How does a small protein grip a surface that is oily in one place and charged in the next? The target, a HEAT repeat-containing protein from Halobacteria, offers nonpolar helix faces, exposed loop backbone and many acidic side chains. Burying the first can pay, but polar groups that lose their water need new partners. All structures and binding effects here are computed predictions, not measurements.

Target sequence (possibly a single domain): MPQSWDEFRDDIASGDAERVNPVIEEISAWDIDERVRSFEDLFDGLTTLYGASEDGYVRQSCVRVASELAPGLAAAVNLQDEQTASPDRETVVDQTDALCGFFLEAVTDEDGRVRQSAKQGLQDVFRTYDTLDERDTIEAVRAELDEMATRYDGKRREHLEEARRTANASLDSPLTRMVQDVAEQLDK

Starting binder, 64 residues in three helices: MNYFEDLYRRALRRAGGDRREAARLAVAAFVNLEYDKFRKAKRRGEIEDDEEIDVEEKLRRYLR

Each trial mutates the binder and is compared with the parent sequence, the best design so far.

## Trial 1: Y8N

What does Y8N do in helix 1?

Result: The predicted effect is neutral, and the parent sequence stays. Asparagine packs against target L186 just as tyrosine does, suggesting that this contact needs no aromatic ring.

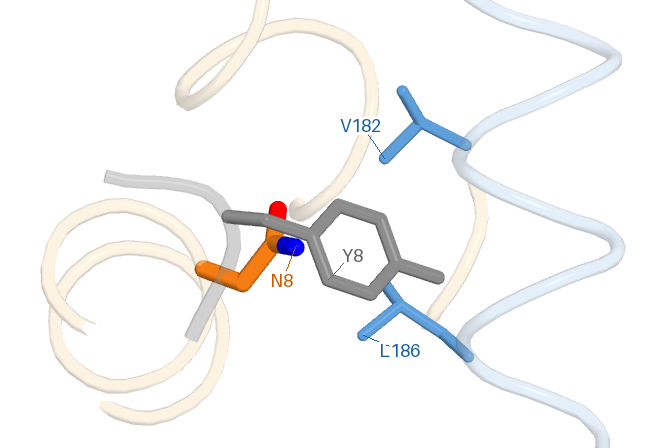
Y8N beside target V182 and L186, with the old side chain gray, the new one orange and target residues blue. Each close-up shows one of several predicted models, with close polar atoms joined by dashes; only those that persist from model to model count as bonds in the text.

## Trial 2: Y8A and K40L

How does Y8A in helix 1 fare with K40L in helix 2?

Result: The prediction hardly moves, so neither is kept. Alanine only grazes target L186, and leucine gives up most of lysine's packing on target S28. Both contacts appear dispensable.

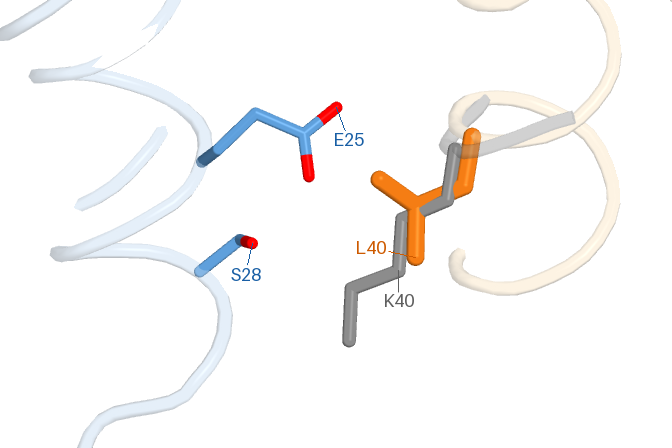
K40L near target E25 and S28.

## Trial 3: R14K

What happens with R14K in helix 1?

Result: No real change is predicted, and the parent sequence stands. Arginine hydrogen-bonds to the backbone of target N78 and packs on L79. Lysine keeps the charge but only packs on N78, so that bond seems to matter little.

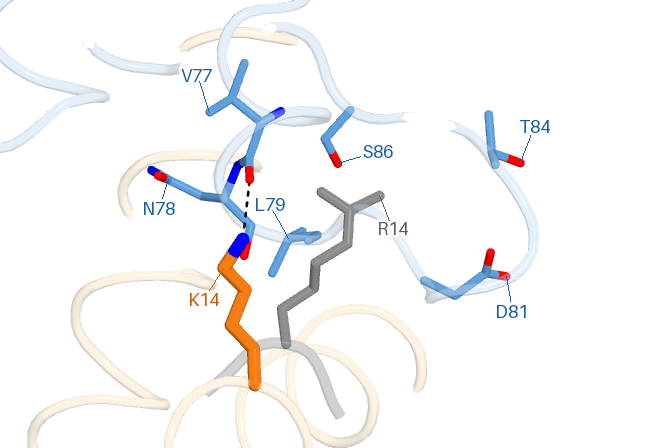
R14K near target V77, N78 and L79.

## Trial 4: Y8V

What about Y8V?

Result: The predicted effect is positive, and Y8V joins the parent sequence. Valine still packs on target L186, a natural nonpolar partner. Binder R19 now reaches L186 too, but it also does so in the neutral trials at position 8, so the contacts do not clearly explain the gain.

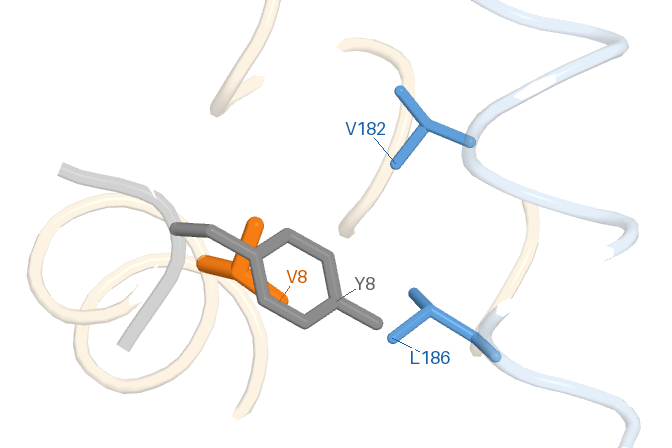
Y8V beside target V182 and L186.

## Trial 5: R10Y and D36N

What comes of R10Y in helix 1 plus D36N in helix 2?

Result: The predicted effect is strongly negative, and both are dropped. In the parent sequence, R10 hydrogen-bonds to the backbone of target L79 and Q80, while D36 rests on target L73. The variant has no reliable placement, and either mutation could be responsible.

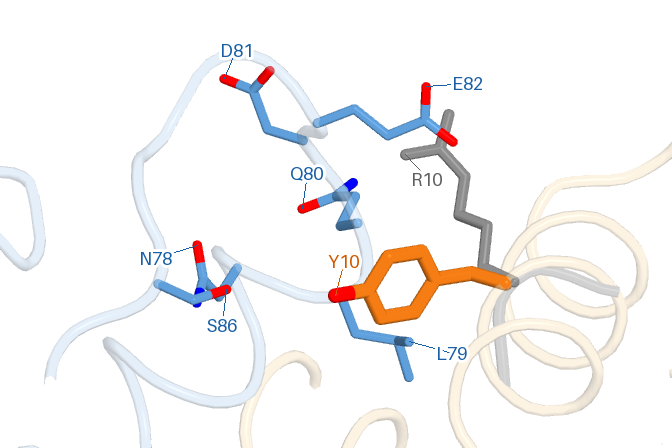
R10Y near target L79, Q80 and D81, with the variant laid onto the earlier design's pose.

## Trial 6: R14K and N32E

How does R14K do alongside N32E in helix 2?

Result: The pair has a positive predicted effect and is carried forward. Lysine packs on target L79, which arginine only brushes in this parent sequence. Glutamate keeps asparagine's hydrogen bond to target T131 and adds bonds to the backbone from L73 to A76, whose amide groups could suit a carboxylate. Since R14K alone is neutral in trial 3, N32E is the likelier contributor.

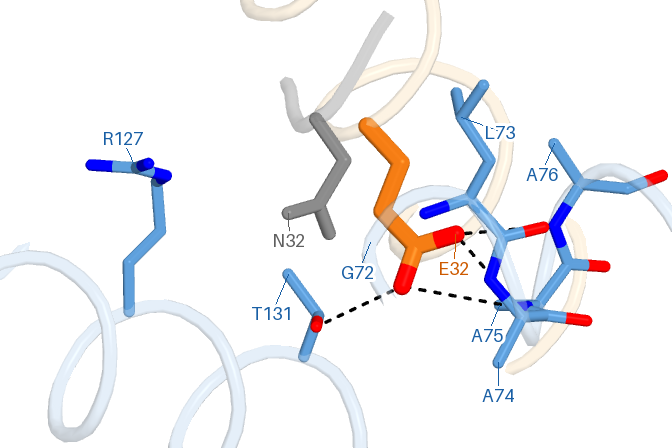
N32E among target L73, A74, A75, A76 and T131.

## Trial 7: A23H

What does A23H do in helix 2?

Result: The predicted effect is positive, so A23H enters the parent sequence. Alanine packs on target V182 and A183. The larger histidine spans V182 and L186, while binder V8 and R19 lose their contact with L186. Its ring may cover this nonpolar patch better, though a new salt bridge from binder R10 to target D81 could also help.

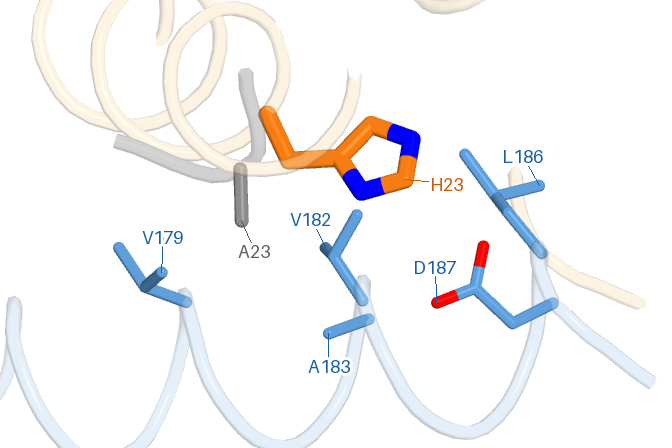
A23H against target V182, A183 and L186.

## Trial 8: L59I

How does L59I fare in helix 3?

Result: The predicted effect is negative, and leucine stays. Leucine packs on target M178 and V182, whereas isoleucine reaches only V182. Binder F4 and H23 also slip off V182. Branching closer to the backbone probably fits this shared patch less well.

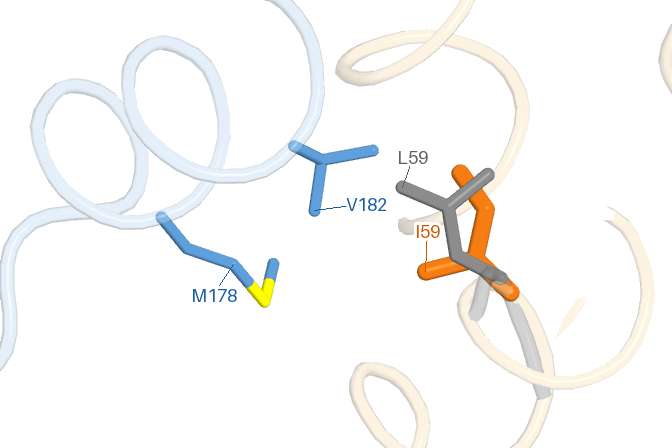
L59I beside target M178 and V182.

## Trial 9: V27W and Y35D

What follows from V27W and Y35D, both in helix 2?

Result: Together they have a large negative predicted effect and are discarded. The binder shifts, with tryptophan lying on target A167, N168, A169 and L175 instead of valine's site on M178, V179 and V182. Aspartate trades tyrosine's packing on target R127 for a hydrogen bond to Q120 and sits near the like-charged D124. Crowding and repulsion are both plausible causes.

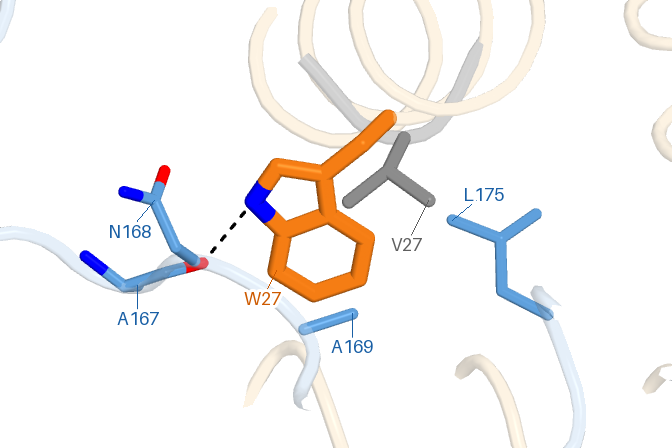
V27W near target A167, N168, A169 and L175, with the old binder laid onto the new pose.

## Trial 10: A29G

What does A29G change in helix 2?

Result: The predicted effect is sharply negative, so alanine remains. Its methyl group packs on target A75 and L79, while glycine makes only faint contact with A76 and L79. Binder R10 and R13 also lose hydrogen bonds to target Q80. Lost packing and a floppier helix may both contribute.

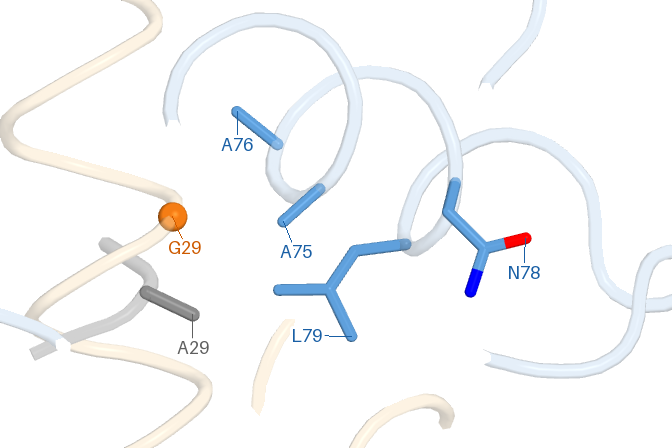
A29G beside target A75, A76 and L79.

## Trial 11: K14R and E32D

What if K14R is combined with E32D?

Result: The predicted effect is about nil, and neither is adopted. Arginine adds a hydrogen bond to the backbone of target V77. The shorter aspartate loses glutamate's bond to target G72 but keeps the one to A75 and forms a salt bridge with R127, perhaps an even trade.

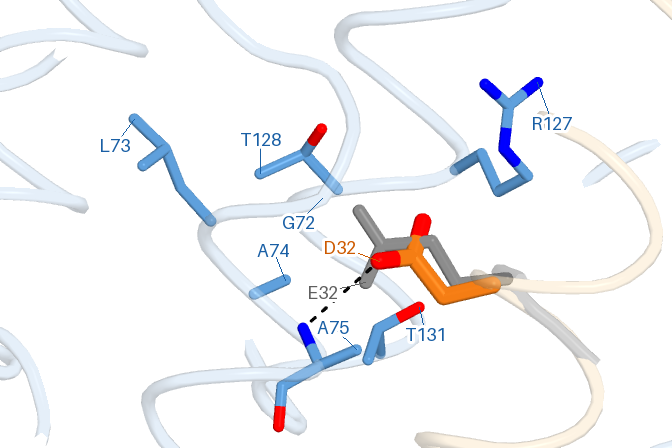
E32D among target G72, A75, R127 and T131.

## Trial 12: K14R

And K14R by itself?

Result: The prediction is essentially unchanged, and lysine stays. Both residues pack on target N78 and Q80. Arginine also touches L79 and bonds to the V77 backbone, without evident benefit. This implies that E32D is roughly neutral too.

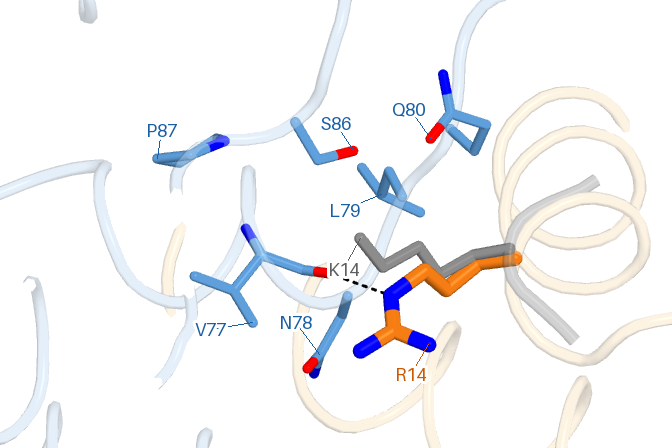
K14R beside target V77, N78, L79 and Q80.

## Trial 13: F4Q and L33W

How do F4Q in helix 1 and L33W in helix 2 fare?

Result: Their predicted effect is strongly negative, and neither is retained. The parent sequence packs F4 on target V182 and L33 on target A75, but the variant cannot be placed with confidence. Polar glutamine may suit the first site poorly, or tryptophan may overfill the second.

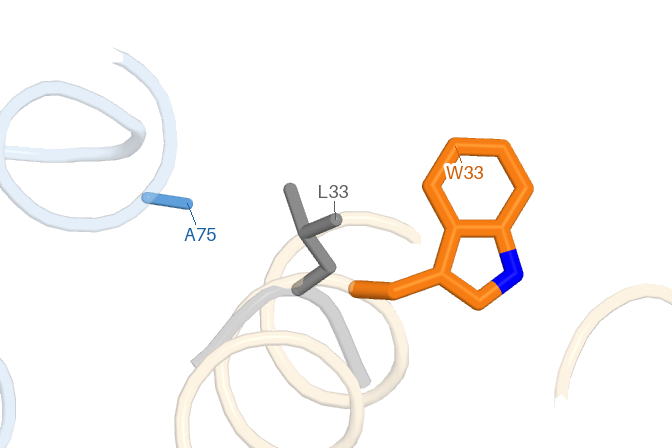
L33W near target A75.

## Trial 14: V8N and E32Q

What happens with V8N plus E32Q?

Result: The predicted effect is positive, and both enter the parent sequence. Asparagine, like valine, only skims target L186. Glutamine gives up glutamate's bonds to the target backbone at G72 and A75, but hydrogen-bonds to T131 and packs on R127. Binder H23 also gains a hydrogen bond to target D187. More changes at position 32 than at 8, but neither mutation is isolated.

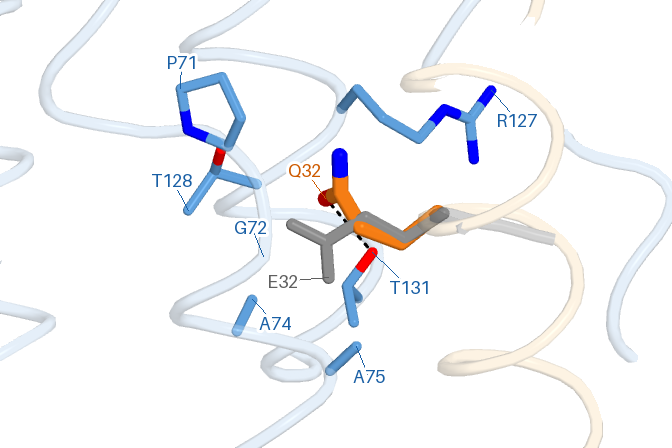
E32Q among target A75, R127 and T131.

## Trial 15: R24P and Q32E

What do R24P and Q32E do in helix 2?

Result: The predicted effect is heavily negative, so both are rejected. Proline loses arginine's salt bridge to target D133. The binder shifts, and glutamate leaves target T131 to pack on P71 and pair with R127. Since earlier parent sequences accommodate E32, helix-disrupting proline is the likelier cause.

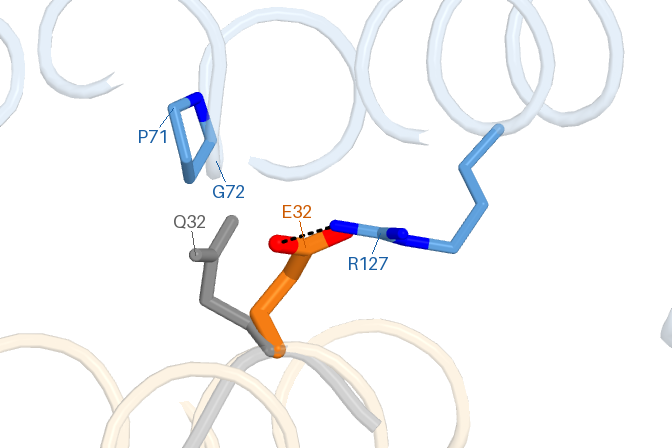
Q32E near target P71, G72 and R127, with the old binder laid onto the new pose.

## What this target wants

The best design comes from trial 14 and carries Y8N, R14K, A23H and N32Q relative to the start. It is predicted to do far better, with a confidently modelled interface.

Final sequence: MNYFEDLNRRALRKAGGDRREAHRLAVAAFVQLEYDKFRKAKRRGEIEDDEEIDVEEKLRRYLR

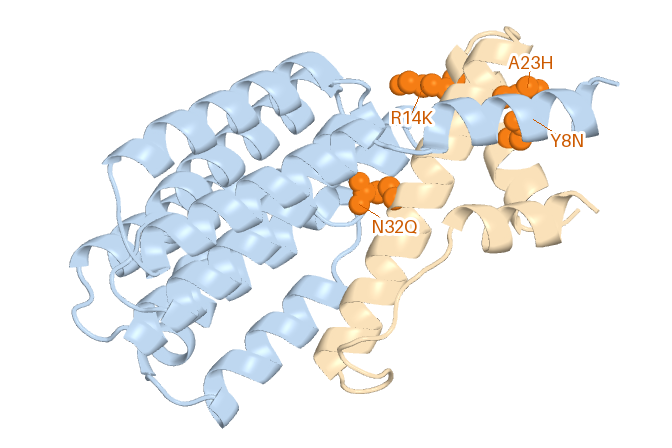
The final complex, with the target pale blue, the binder pale orange and side chains that differ from the start as orange spheres.

The predictions favor nonpolar binder residues F4, V27, V31, L59 and L63 along the target helix bearing M178 and V182, with histidine at 23 extending toward L186 and D187. Near target A75, they favor alanine at binder position 29 and a polar side chain at 32, where glutamine, glutamate and aspartate all reach target T131. Binder arginines 10, 13, 19, 24, 39, 43 and 44 pair with target acids, though none is tested alone. Position 14 accepts lysine or arginine, and position 8 tolerates small residues.

The predictions argue against glycine at 29 and isoleucine at 59. Proline at 24, tryptophan at 27 or 33, tyrosine at 10, aspartate at 35, asparagine at 36 and glutamine at 4 also look risky, although each appears only in a pair.